Mutating a nanobody against a probable molybdenum cofactor guanylyltransferase

The target is a probable molybdenum cofactor guanylyltransferase from Acidobacteriaceae: MSALLSAEGFVLAGGQSSRMGRDKALLELAGKPLIFRALNTLRSAGLLAKIAGAKADLSPFSSVVPDEITDAGPLGGICSALEVAEADLIAFLPVDLPLIPASLIRILIEDAGLTGVAVTVPSLNGFAQTFPAVVRREASRVLRAELEAGRLGVFAAFRSLGVRVVPVEFVPLSDEHGWPAYRWFWNVNTPEDLARVESALSAG

The starting nanobody, numbered sequentially rather than by an antibody scheme, is: QVQLQESGGGLVQAGGSLRLSCVASGRSISDMVTVWFRQAPGKERKFVAAIRGSKTSYAESVKGRFTISRDNAKNTVHLQMNSLKPEDTAVYYCHSYDFETIPNYWGKGTQVTVSS

Backbone model:
Amino acid sequence: MSALLSAEGFVLAGGQSSRMGRDKALLELAGKPLIFRALNTLRSAGLLAKIAGAKADLSPFSSVVPDEITDAGPLGGICSALEVAEADLIAFLPVDLPLIPASLIRILIEDAGLTGVAVTVPSLNGFAQTFPAVVRREASRVLRAELEAGRLGVFAAFRSLGVRVVPVEFVPLSDEHGWPAYRWFWNVNTPEDLARVESALSAG
Amino acid sequence: QVQLQESGGGLVQAGGSLRLSCVASGRSISDMVTVWFRQAPGKERKFVAAIRGSKTSYAESVKGRFTISRDNAKNTVHLQMNSLKPEDTAVYYCHSYDFETIPNYWGKGTQVTVSS
């Protein structure tokens, strides 16, 4: 197994929730757009950081790979990204997970490189999380087939390839805030979610 | 590697205009993302505008009043600020990054003060 596998990253801003994710990507959290935060997380993990599935209005922030089918959910964006990617391992971070630490992404990439499993995701308290995910580029054909068959569930498509789960409780991780890991997986989907994350950031 | 220097700040009355410049040295910014942020005293840095190539994005609070642009020949990004309001008072920072490399760069900031 090669320790020299290359990696690159994509922020998911498209898919079936793409209308919310697209508008959500420009929402500001502590003064910064969610898209800027997600790109910065990937770059802090040492990755090229591009955008999957977004409209042209996100193109000032990085290169954008458009979805071919806007209502295909996140799986559509994943497939489009894998088909243009040049690296061996591809990290996916949804724009609505603004608190994921770069160190978690680095650990998932390292684990994927060592195990060779097609998809690597974290778990929290025994529950696998669909994202952030590290996917081997070669999984592209299988995931495209799931998409074309109308099976749009991302985690189900991942399971068809084999999924490696990394429990965050068993890996020494730190973030700059020292937060408990459950905060890392807070989604921003509603004004209440945004307020909760804003409050946590200002207390730190 | 890249050094960013902001200029063009100053004191201006509400309704006035200023033009900020961010001059890069050490590397061309033509293939980079450049973002203006601003920071009022005691507050976090806030997004103002971004440019990559000809593509631009603006914070809602400045849309229609501010225009970001780039002069590749001078390796400079500009922020034209019109119809200034007291709430625009802040230190303005330029920030640049390349989506394909890790280094990202910050200027030291330029003060803009808008009096009522």

All structures and binding changes here are computed predictions, not measurements.

The binder's N104, in CDR3, has no steady contact with the target. Is the N104M mutant a stronger binder than the start, or a weaker one? Neither; it is predicted to bind about equally, so the start remains the working design. Methionine rests against target R43 and binder I102 reaches target L47, but binder E100 leaves target L48. These changes may cancel out.

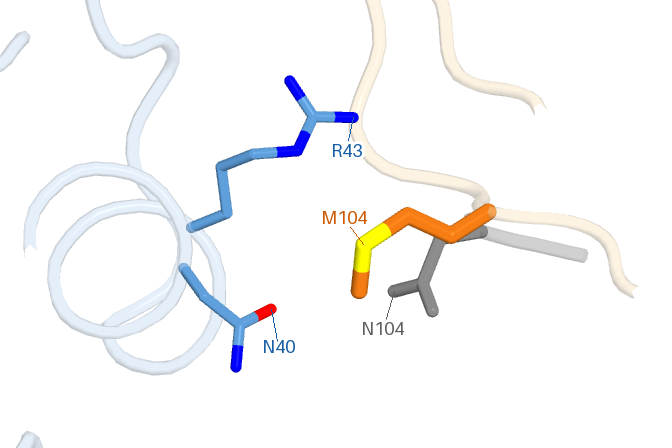
N104M beside target N40 and R43, with the old side chain gray, the new one orange and target residues blue. Dashes in these pictures mark polar contacts in a single prediction; the text follows the consensus of the predictions, so the two can differ.

Binder A59, in CDR2, grazes target E28, while P103, in CDR3, makes no lasting contact. What does A59G+P103Q do to complex formation? It is predicted to be strongly disfavoured, and the pair is dropped. No reliable bound arrangement emerges. Adding glycine and removing proline can each loosen a backbone, so either could be responsible.

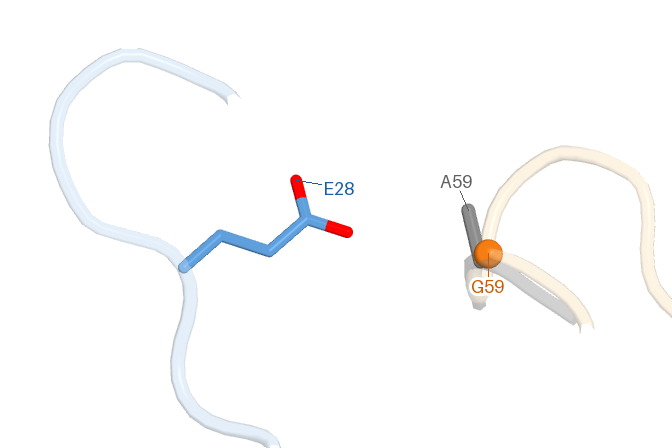
A59G beside target E28.

In CDR3, binder Y97 lies against target F36 and R43 and hydrogen-bonds to the backbone of F61. Where does Y97L stand relative to the working design? Ahead in predicted binding, and it becomes the working design. Leucine retains only the R43 contact. Binder F99 gains target F36 and L39, and binder R52 hydrogen-bonds to target S63, although binder V33, H95 and E100 lose some packing. The smaller side chain probably lets the loop settle differently.

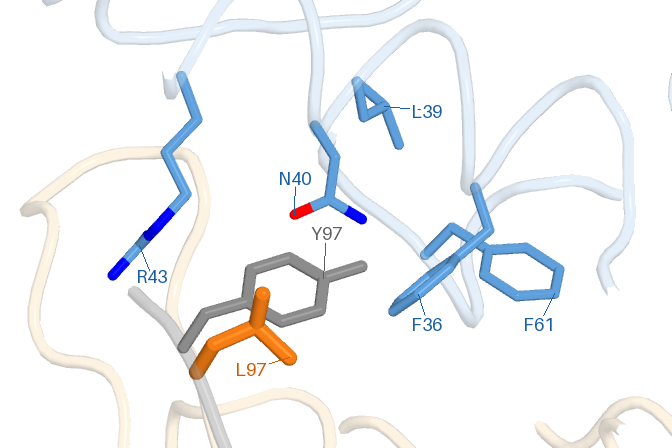
Y97L among target F36, L39, N40, R43 and F61.

Binder N104 now brushes target R43. Suppose we swap in N104K: is that an upgrade? No, a predicted downgrade, so asparagine stays. Lysine only skims target N40 and R43, and may bring a positive charge near the arginine with little packing in return.

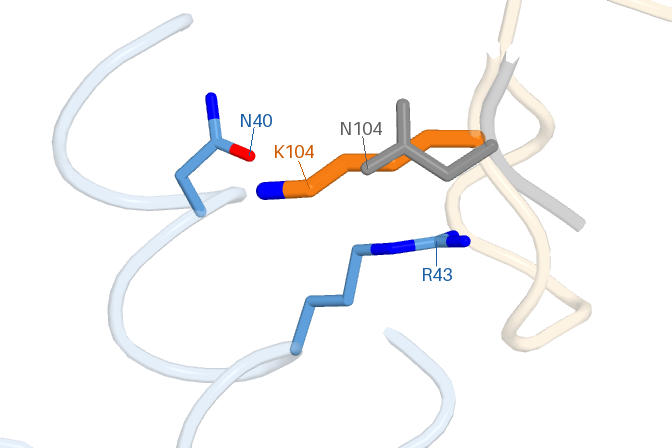
N104K beside target N40 and R43.

In CDR3, binder F99 contacts target F36, L39, N40, R43 and S62 and shares a backbone hydrogen bond with A49. Binder E100 meets target K50 and hydrogen-bonds to S62 and S63. Does F99I+E100L weaken the interaction? Yes, severely in the prediction, and the mutant is set aside. It cannot be placed with confidence. Losing the aromatic ring, the glutamate's polar contacts, or both could explain this.

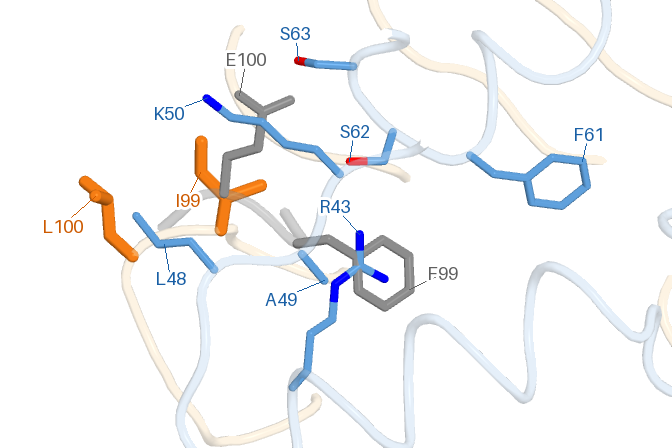
F99I+E100L among target R43, L48, A49, K50, F61, S62 and S63.

Binder H95, at the start of CDR3, lightly touches target F36. Does H95F make a stronger binder or a weaker one? A much weaker one, as modelled, so histidine stays. Phenylalanine does pack against F36, but binder E100 loses its hydrogen bond to target S62. Perhaps the larger ring displaces the loop, though the contacts hardly explain so large a drop.

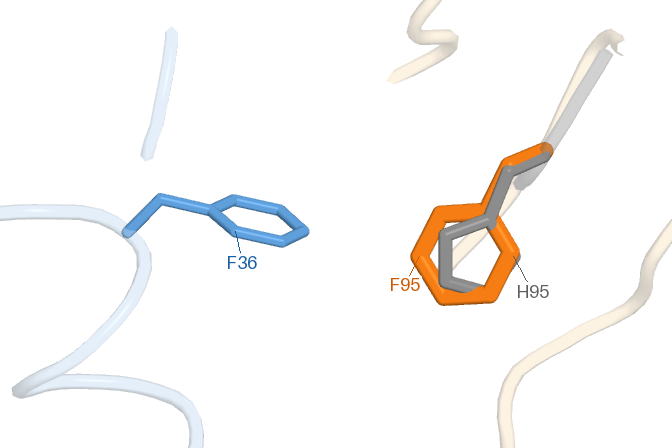
H95F beside target F36.

Binder T56, in CDR2, grazes target P60, and binder F99 still has its broad contacts around target F36 and R43. How does T56I+F99I affect complex formation? It is predicted to be favoured, and both mutations join the working design. I56 still only grazes P60, while I99 sits against target S62 and S63. Backbone hydrogen bonds appear from binder R45 to target K32 and from binder T101 to target R43, and binder I102 meets target G46. Binder E100 loses its K50 packing and S62 bond, and binder R52 its S62 packing. CDR3 seems to reseat, though neither mutation can be credited alone. Isoleucine is evidently acceptable at 99 here, which casts suspicion on E100L in the earlier pair.

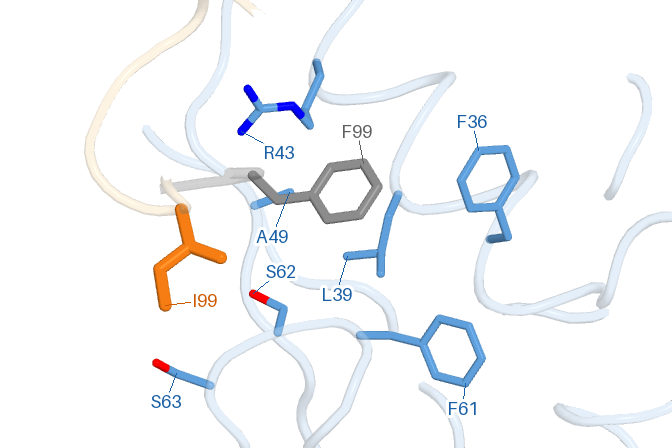
F99I among target F36, L39, R43, A49, F61, S62 and S63.

Binder V33, in CDR1, just reaches target P60 and F61, and binder N104 just reaches target R43. Where does V33W+N104W stand against the working design? Far behind in the prediction, and it is discarded. No dependable complex is found. Tryptophan may be too bulky at one or both sites.

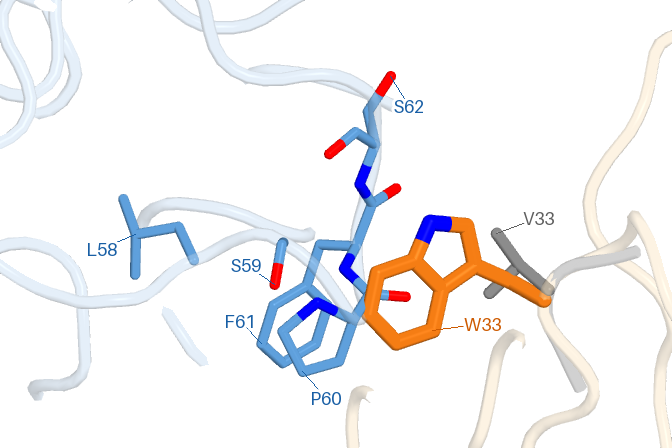
V33W, laid onto the earlier design's pose, near target L58, S59, P60, F61 and S62.

In CDR2, binder R52 hydrogen-bonds to the target backbone at S59 and S62 and leans on P60, while binder S57 contacts target P60 and F61. Would R52K+S57T be an upgrade? No, a large predicted downgrade, and neither mutation is kept. The binder's placement becomes uncertain. Lysine preserves the charge but probably cannot bridge backbone oxygens as arginine's forked tip does; threonine's branch could also contribute.

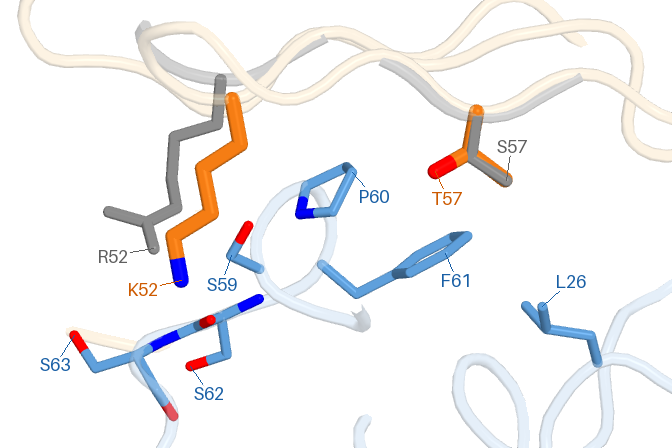
R52K+S57T, laid onto the earlier design's pose, near target L26, S59, P60, F61, S62 and S63.

Binder E100 now makes only glancing contact with target L48. Does E100T weaken the interaction? Yes, it is predicted to weaken it greatly, so glutamate stays. There is no trustworthy pose, and the old contact does not explain the loss. Glutamate may support the loop's shape or complement the charge of target K50.

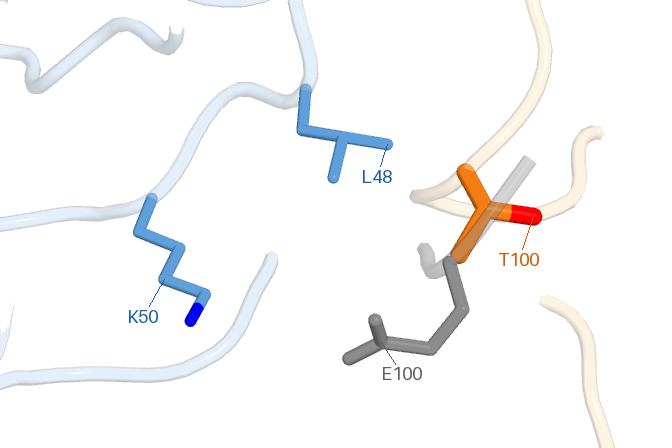
E100T near target L48 and K50.

Binder P103 and N104 both skim target R43. Is P103F+N104M a stronger binder than the working design, or a weaker one? Far weaker by prediction, with no settled pose, and it is dropped. N104M alone is neutral in the starting design, so losing proline's constraint on CDR3 is the likelier cause, although the background differs.

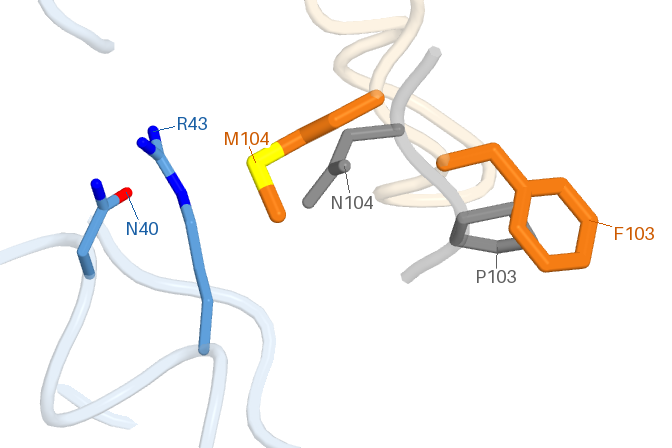
P103F+N104M beside target N40 and R43.

Binder I102, in CDR3, nestles against target G46, L47 and L48, and its backbone hydrogen-bonds to R43. What do you expect I102N to do to complex formation? It is predicted to be disfavoured, so isoleucine stays. Asparagine contacts R43 and L48 and bonds to the L47 backbone, but binder T101 loses its bond to R43. This largely nonpolar patch seems to prefer a hydrophobic partner.

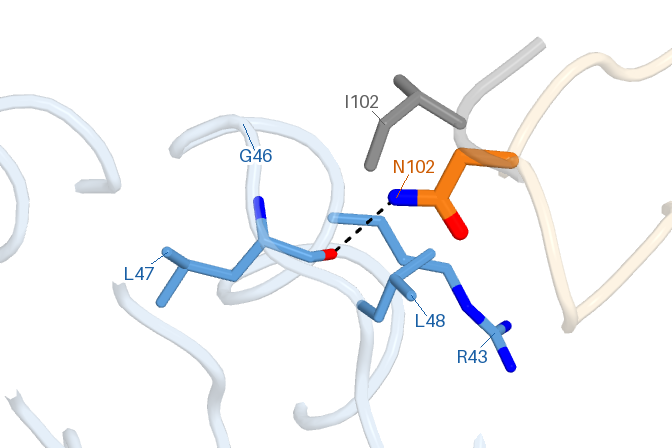
I102N among target R43, G46, L47 and L48.

With binder E100 still grazing target L48 and binder I102 on that same patch, where does E100L+I102W stand? Far behind the working design in computed binding, and it is rejected. Leucine packs against target R43, L47 and L48, while tryptophan finds no steady partner. Binder L97 shifts from target R43 to F36, and binder I99 and T101 lose their holds on target S62 and R43, respectively. Extra packing by binder V33 and R52 apparently cannot offset the rearranged CDR3.

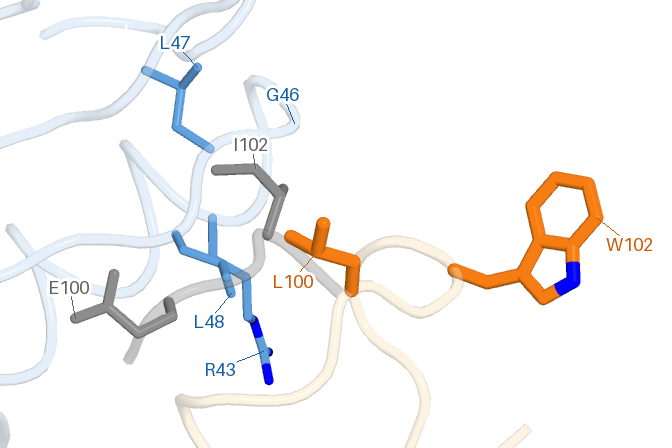
E100L+I102W, with the old binder laid onto the new pose, near target R43, G46, L47 and L48.

Binder V33 remains at the fringe of target P60 and F61. Suppose we try V33L: is that an upgrade? No, a steep predicted downgrade, so valine stays. Leucine packs against F61 and binder R52 gains a bond to the P60 backbone. However, binder S57 leaves P60, and binder T101 and I102 lose their backbone bonds to target R43. The longer side chain may wedge the surfaces out of alignment.

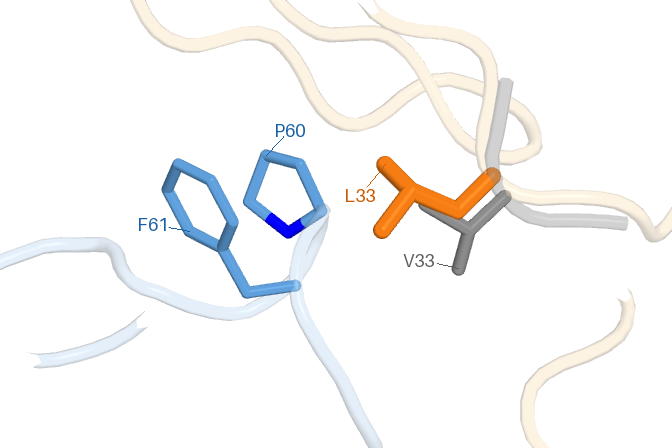
V33L beside target P60 and F61.

In CDR2, binder S54 has no regular target contact, and binder S57 rests on target P60 and F61. Does S54D+S57I weaken the interaction? No, the modelled interaction tightens, and both mutations are kept. I57 retains those partners and adds target L26 and L58, while D54 still has none. Binder V33 gains target P60, and binder framework residue E44 gains target A30. Filling a hydrophobic patch is a plausible reason, but the mutations are not tested separately.

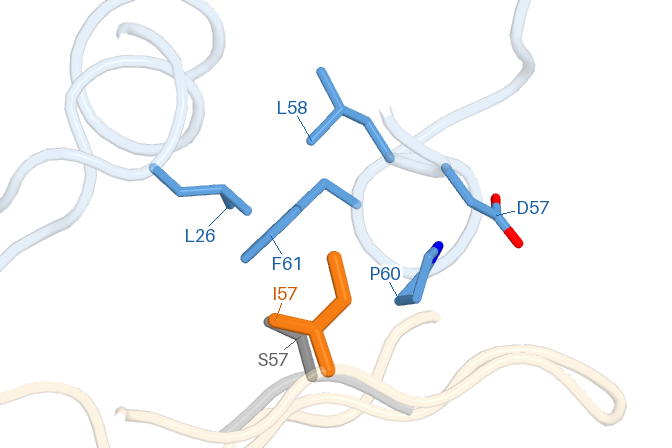
S57I among target L26, D57, L58, P60 and F61.

The best design overall carries S54D+T56I+S57I+Y97L+F99I, has a confidently modelled interface and is predicted to bind far better than the start: QVQLQESGGGLVQAGGSLRLSCVASGRSISDMVTVWFRQAPGKERKFVAAIRGDKIIYAESVKGRFTISRDNAKNTVHLQMNSLKPEDTAVYYCHSLDIETIPNYWGKGTQVTVSS

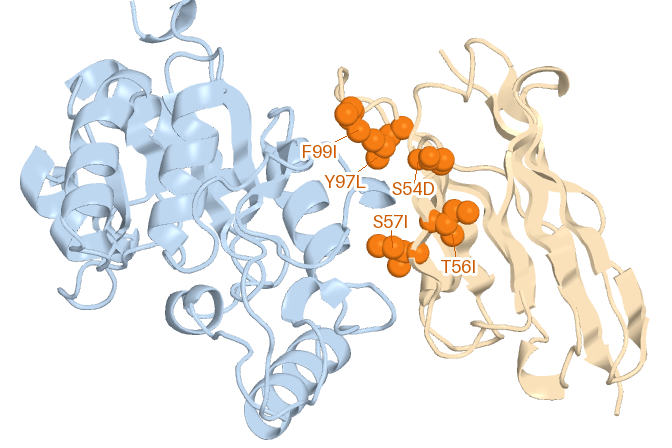
The whole final complex, with the target pale blue, the binder pale orange and side chains that differ from the start as orange spheres.

What, then, does this target want? Around its P60 and F61, the predictions favour nonpolar binder residues: a compact valine at 33, F47, A50 and isoleucine at 57, with arginine at 52 bonding to the nearby backbone. The binder's framework, through F37 and residues 44 to 47, covers target A30 to P33 and F36. In CDR3, they favour histidine at 95, aliphatic side chains at 97, 99 and 102, and a loop shape that lets the backbone at 101 and 102 bond to target R43.

The predictions argue against extra bulk at binder positions 33 and 95, asparagine at 102 and lysine at 104. They also favour keeping binder E100 and P103 despite their sparse contacts, since every mutant replacing either fares far worse. A new local contact appears to help only when the rest of the interface can accommodate it.